# Side-chain chemistry at a minibinder's interface with a DUF2384 protein

A site that mixes hydrophobic and polar groups poses a chemical problem: a binder must cover the greasy surface while compensating any polar atoms it strips of water. The site studied here, on a DUF2384 domain-containing protein from Comamonadaceae, set aliphatic side chains among serines and charges of both signs. All structures and binding effects below were model predictions, and experiments might show otherwise.

Target sequence: MDQAFRASGGIAGSDEVTALLRRHTDQPISVLARWIVDRDVLCFHWQSRSMLPLFQFDPHTLTPRQPVVAVLGELAPALSDWEIALWFARCNPWLDDAAPVDAIDVDQRAVYEAARVDRYLIHG

Starting binder, 87 residues: MSEDEIDRLEEKYERLLERFEKAFAVFEEKAARAGSEEELFSEAYALMRKLRRLFGGDDPRSREYFRFLKSEIMEFRYSVYQKRFKN

Structure prediction before any mutation:
């Protein structure tokens, strides 16, 4: 998991994300909690920590990137956050065997369509 | 559920989250000054009780907030324990 996201900025603990968010808000825990509960961000539990892949954030504003939010909206009804993280990390046949995490900066529409197809194949 | 009902729920949770954020900041200060492992756990437990009062409802949204915020309390407590009291 961790190595799969290394080229895309890595994975951060929720404590690291809230520390970065303090530059943007005086309520970083509240902001992050709302994003997680609203499924605007991917957050999975690993080794007793809440972990967030950093590729999903705009590096300047530290807000969720909308192309990623759209993909989460398609996959969340069918997949857990852990399964979505794996989906982003693994080579995808609809993307010429690119991983969605790498492809989303190049062709966000293709990644979104791949998510729709894979959601259908899981549950329709 | 109507859009007005959704908006009211969102405003409710915003207020609850603001209250929790302030309580968490107080907990962070007290944890940093805790004189013993027992004091650290007592402060974490007090915040956990407040979390249950704020987000103890049976609705799915309260449960999701509770789960994440509980994890944040426990992660911070363990971090302090590791730095100050382990050994």

The binder faced the target with helices 1 and 3. Each design made several swaps in the parent, meaning the best binder up to that point, and was compared with it.

## Helix 3 and its neighbours on helix 1

The first design combined R61H and Y65S on helix 3. R61 had rested on target V37 and formed a salt bridge with target D38, while Y65 had covered target A33, R34 and V37. The binder bearing these swaps was predicted to underperform the parent badly and was dropped. It could not be placed reliably on the target. Lost aromatic surface and a lost charge pair were both plausible causes.

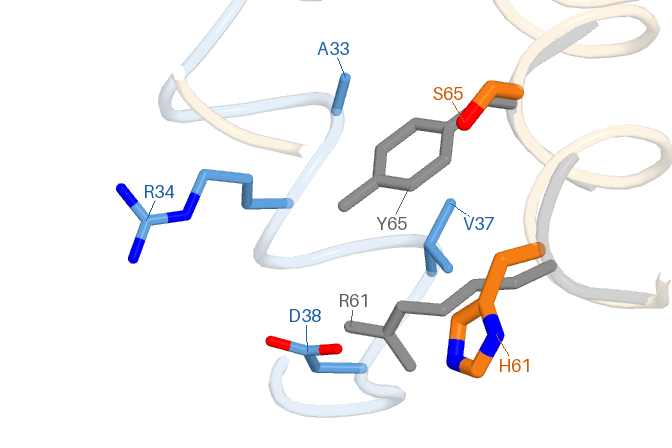
Y65S and R61H laid onto the parent's pose near target A33, R34, V37 and D38, with old side chains gray, new ones orange and target residues blue. Dashes in these pictures mark polar contacts in a single prediction; some don't hold up in repeat predictions, and the text doesn't count them.

The next design made L17I and E28Q on helix 1 and E75I on helix 3. L17 had touched target S30 and R34, E28 had paired with target R22, and E75 had lain against target R49 while hydrogen-bonding to the backbone and side chain of target S50. According to the structural model, the swaps greatly decreased binding. No dependable complex emerged. Isoleucine's side chain cannot accept hydrogen bonds, making E75I a reasonable, though unisolated, suspect.

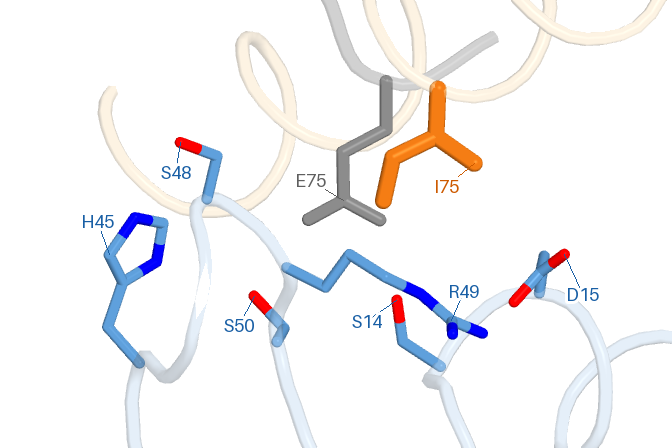
E75I beside target H45, S48, R49 and S50.

L69F, E72Q and S79R all lay on helix 3. L69 had grazed target I29 and A33, E72 had hydrogen-bonded to target S14, and S79 had lacked a lasting partner. On this prediction, the swaps would make binding stronger, and the design became the parent. F69 settled against target I29 and A33, Q72 bonded to both target S14 and S50, and R79 formed a salt bridge with target D15, although helix 1 lost some packing. Fuller hydrophobic coverage, an amide able to donate and accept hydrogen bonds, and a complementary charge could each have helped.

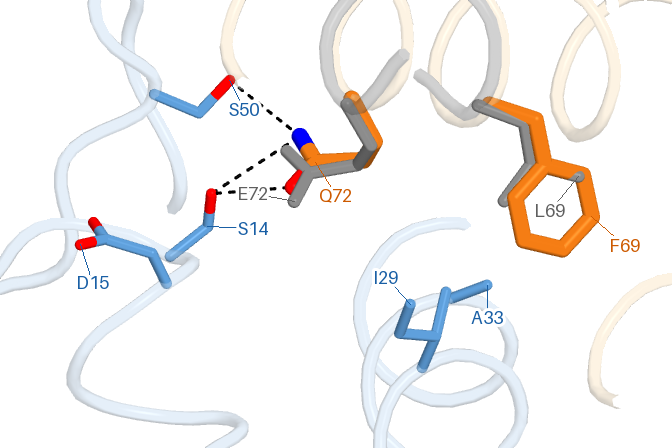
E72Q and L69F with target S14, D15, I29, A33 and S50.

## Around target I29 and S30

E21G was tried with F69Y and S71G. On helix 1, E21 had contacted target Q27 and I29 and hydrogen-bonded to the backbone of target I29 and S30, as well as the latter's hydroxyl. F69 had covered target I29 and A33, and S71 had only brushed target S50. One would expect this variant, compared with the parent, to bind far more weakly. Its position on the target was unresolved, so contacts offered no explanation. A hydroxyl on a hydrophobic patch, or helices loosened by glycine, might have contributed.

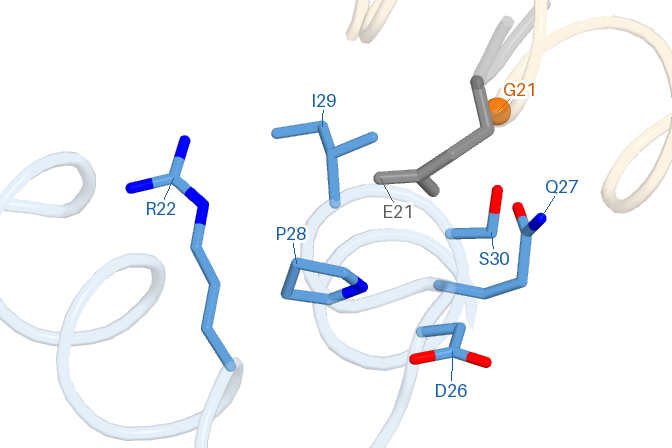
E21G near target Q27, P28, I29 and S30.

Another design paired E21T, at the same hydrogen-bonding position, with E64I, where the helix 3 glutamate had leaned on target V37. Following these swaps, the binder was predicted to bind much less tightly. The model found no trustworthy arrangement. Both replacements are β-branched and less suited to a helix than glutamate, and threonine probably could not reach the target backbone.

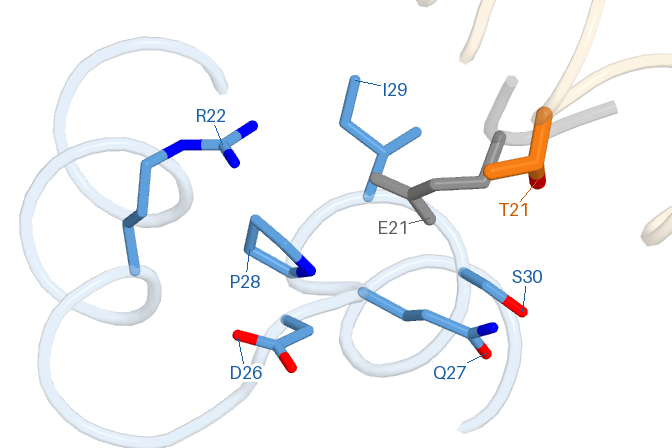
E21T with target Q27, P28, I29 and S30.

F24W enlarged a helix 1 ring that had rested on target I29, while P60R replaced a helix 3 proline with no regular target contact. The binder bearing both outperformed the parent in the prediction and took its place. W24 still lay on target I29, and R60 only skimmed target V37. Meanwhile, R61 lost its packing against target V37, as did E75 against target S50. The broader ring may have covered the isoleucine better, or removing proline may have steadied the helix.

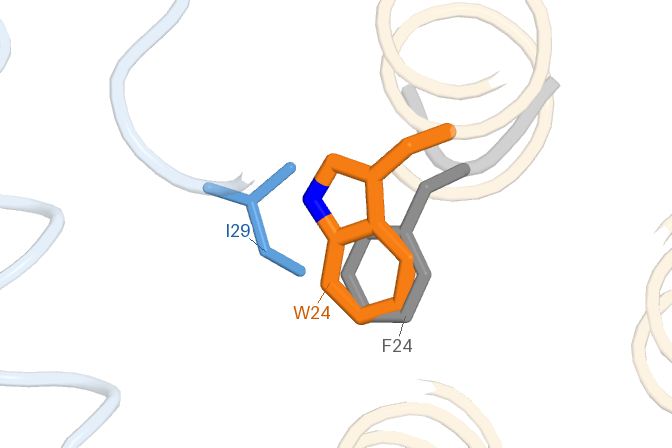
F24W beside target I29.

## The polar rim

R19E and A25D altered helix 1 positions that had not engaged the target, and the accompanying R61K replaced the arginine paired with target D38. According to the structural model, the swaps left binding essentially unaffected, so the parent was retained. K61 kept the salt bridge and touched target V37, while E19 remained unengaged. New salt bridges joined binder D25 to target R22 and binder E10 to target R34. Such pairs may have barely repaid the cost of displacing water.

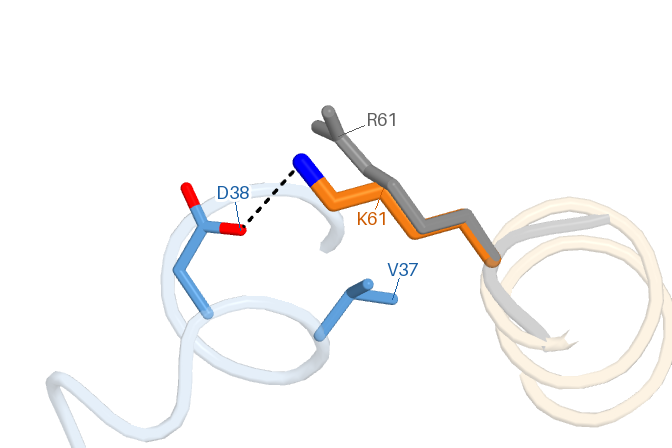
R61K with target V37 and D38.

E14G and Q72L came next. In the parent, E14 on helix 1 had paired with target R34, and Q72 had bonded to target S14 and S50 while touching target I29. On this prediction, the swaps would make binding weaker. G14 lost the salt bridge, and L72 kept only the contact with target I29. New contacts elsewhere, including a hydrogen bond from binder S71 to target S50, apparently did not make up for the lost polar interactions or glycine's flexibility.

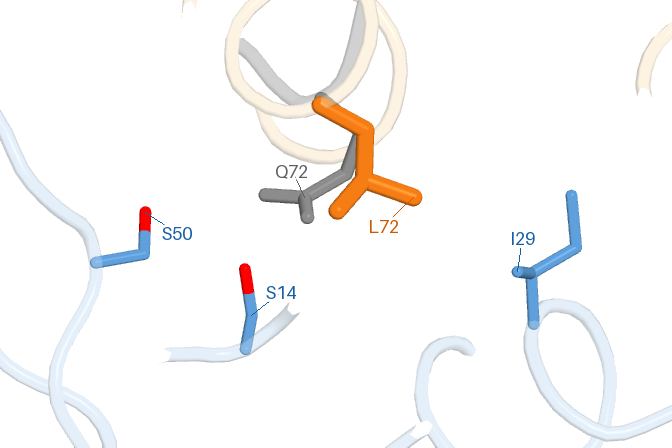
Q72L among target S14, I29 and S50.

E28D and R61Q changed the salt-bridge partners of target R22 and D38, respectively. One would expect this variant to bind far more weakly than the parent. D28 still paired with target R22, whereas Q61 lost the bridge and merely grazed target V37. Since lysine had been tolerated at binder position 61, loss of positive charge was the likelier cause, although the shorter acid might also have mattered.

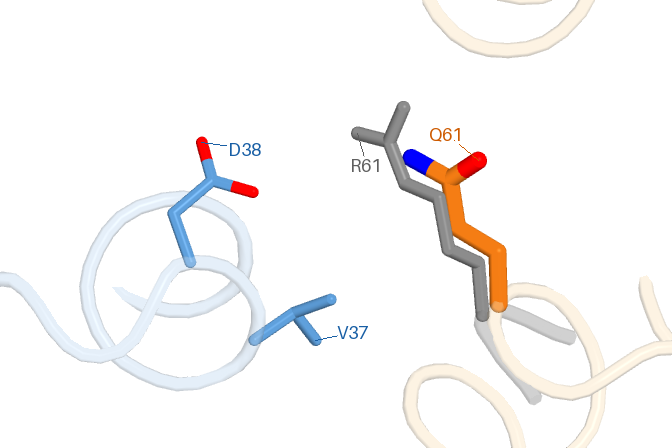
R61Q beside target V37 and D38.

## The target strand and the flank of helix 1

L17R, E75D and R79N were made together. L17 had rested on target S30, E75 had engaged the target strand at R49 and S50, and R79 had paired with target D15. Following these swaps, the binder was expected to hold the target much less tightly. D75 lost the hydrogen bonds to target S50, as did Q72, and N79 scarcely reached target D15. R17 kept its hold on target S30 but brought positive charge close to target R34. Shortened reach, a lost salt bridge and repulsion may all have played a part.

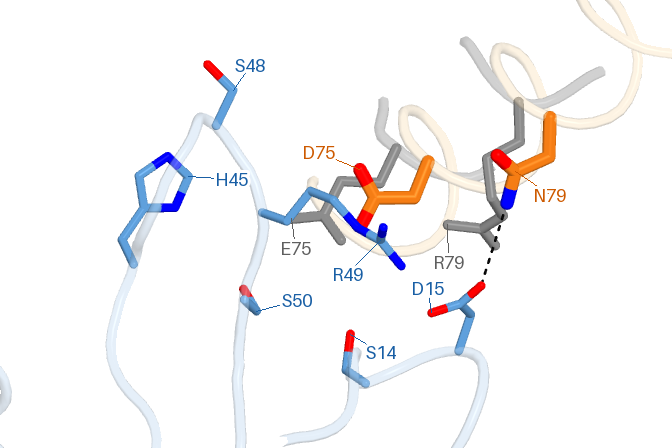
E75D and R79N near target D15, S48, R49 and S50.

L17F and E75K revisited two of those positions, joined by F68Y on helix 3, where phenylalanine had covered target L32, A33 and I36. The binder bearing these swaps was computed to underperform the parent by a wide margin. F17 added contact with target R34, but Y68 lost target L32 and Q72 lost target I29. K75 bonded to target H45 and S50, though no longer to the backbone. Lysine's inability to accept a hydrogen bond and a hydroxyl among aliphatic residues were both possible liabilities.

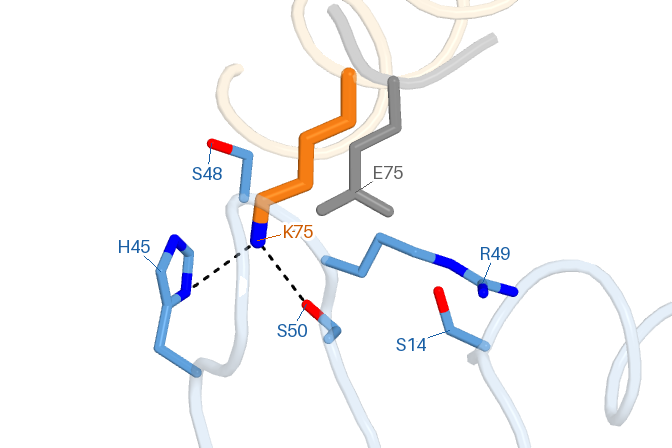
E75K with target H45, S48, R49 and S50.

E18V replaced a helix 1 glutamate that had lightly touched target Q27, and K83E reversed a helix 3 charge with no stable target partner. According to the structural model, binding was about unchanged, and the parent stayed. V18 made the same glancing contact and E83 remained free, suggesting that both positions were peripheral.

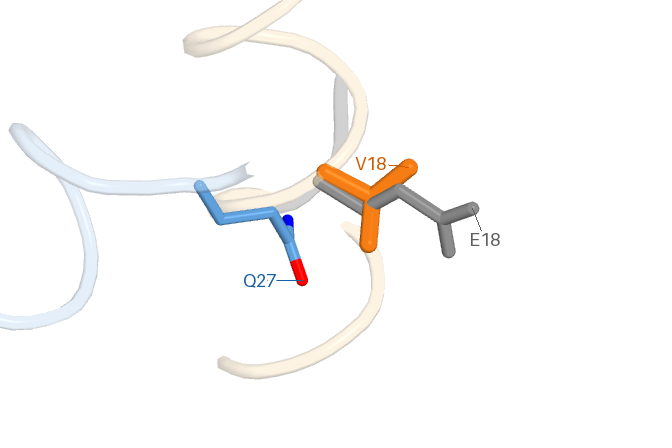
E18V beside target Q27.

L17A trimmed the leucine lying on target S30, while F20I changed a helix 1 residue that had made no sustained target contact. On this prediction, the pair would weaken binding. A17 kept the backbone hydrogen bond to target S30 but lost the packing, and I20 hardly met target I29 and S30. Binder Y13 gained contact with that serine, evidently without compensating. The smaller side chains may have left the interface, or the binder itself, less well filled.

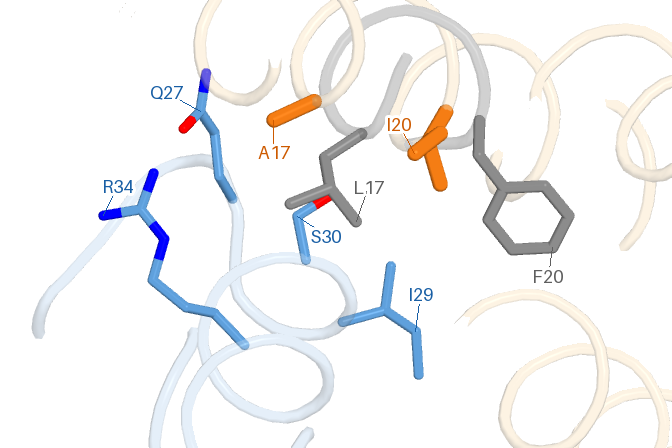
L17A and F20I near target Q27, I29, S30 and R34.

## Along the central target helix

E21L exchanged the glutamate bonded to target I29 and S30 for a hydrocarbon side chain, and Y65F took the hydroxyl from the ring over target A33, R34 and V37. One would expect this variant to bind much more weakly than the parent. No convincing bound structure was obtained. Because Y65 had shown no hydrogen bond to the target, suspicion fell on leucine, which could have shielded backbone amides from water without satisfying them.

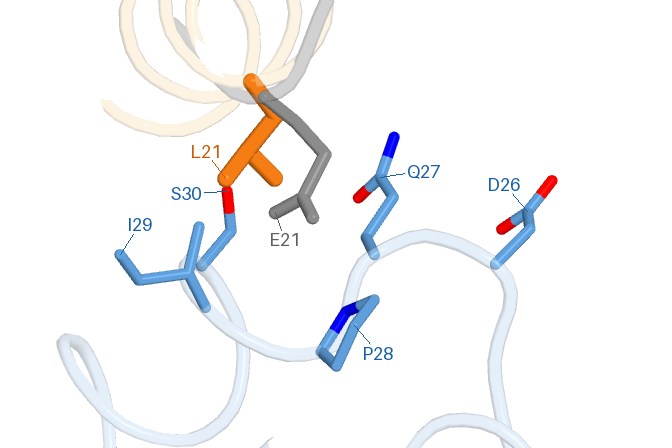
E21L laid onto the parent's pose beside target Q27, P28, I29 and S30.

Y65P replaced that same ring, and Q72A removed the amide linking target S14 and S50. Following these swaps, the binder was predicted to bind far less tightly. Its placement was too uncertain to assign contacts. Proline probably distorted helix 3, in addition to the loss of aromatic surface and polar bonds.

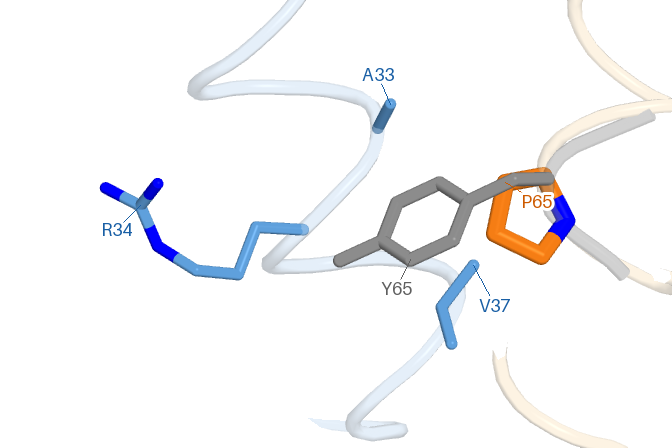
Y65P laid onto the parent's pose near target A33, R34 and V37.

E18D, E21G and K70A formed another design. E18 had brushed target Q27, E21 had bonded to target I29 and S30, and K70 on helix 3 had lacked a consistent target contact. The binder bearing these swaps was predicted to perform like the parent, which was kept. D18 hydrogen-bonded to target Q27, and the G21 backbone bonded to target S30. Binder L17, F68 and F69 gained packing against target R34, I29 and S30, respectively. Glycine may have allowed a closer approach that offset the missing carboxylate. The earlier predicted loss with E21G therefore probably depended on its companion swaps.

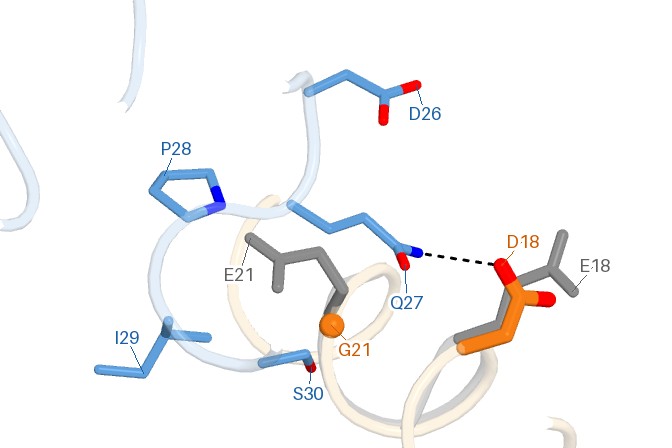
E21G and E18D with target D26, Q27, P28, I29 and S30.

## The interface as a whole

The best design carried L69F, E72Q, S79R, F24W and P60R, and was predicted to bind far better than the starting binder.

Final sequence: MSEDEIDRLEEKYERLLERFEKAWAVFEEKAARAGSEEELFSEAYALMRKLRRLFGGDDRRSREYFRFFKSQIMEFRYRVYQKRFKN

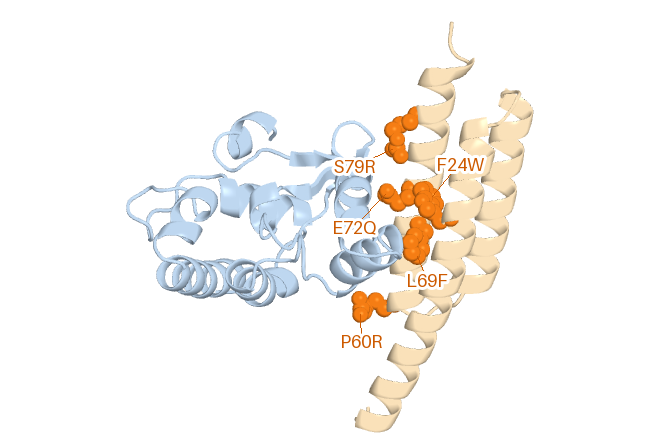
The final complex, with the target pale blue, the binder pale orange and side chains that differ from the start shown as orange spheres.

Because swaps were always grouped, preferences at single positions remained inferences. The predictions favored an aromatic centre, with binder W24 and F69 over target I29, and binder Y65 and F68 along the target helix from L32 to V37. Beside it they favored leucine at binder position 17, against target S30. Glutamate at binder position 21 suited the nearby target backbone, with glycine tolerated in one setting.

Around this centre, the predictions favored long, complementary polar side chains on the binder: glutamine at 72 for target S14 and S50, glutamate at 75 for the target strand, arginine at 79 for target D15, arginine or lysine at 61 for target D38, and acids at 14 and 28 for target R34 and R22. Further peripheral salt bridges brought no evident gain.

The predictions disfavored combinations that put threonine or leucine at binder position 21, shrank 17, neutralized 61, made 72 nonpolar, replaced the glutamate at 75, added hydroxyls to the rings at 68 or 69, or exchanged the ring at 65 for serine or proline.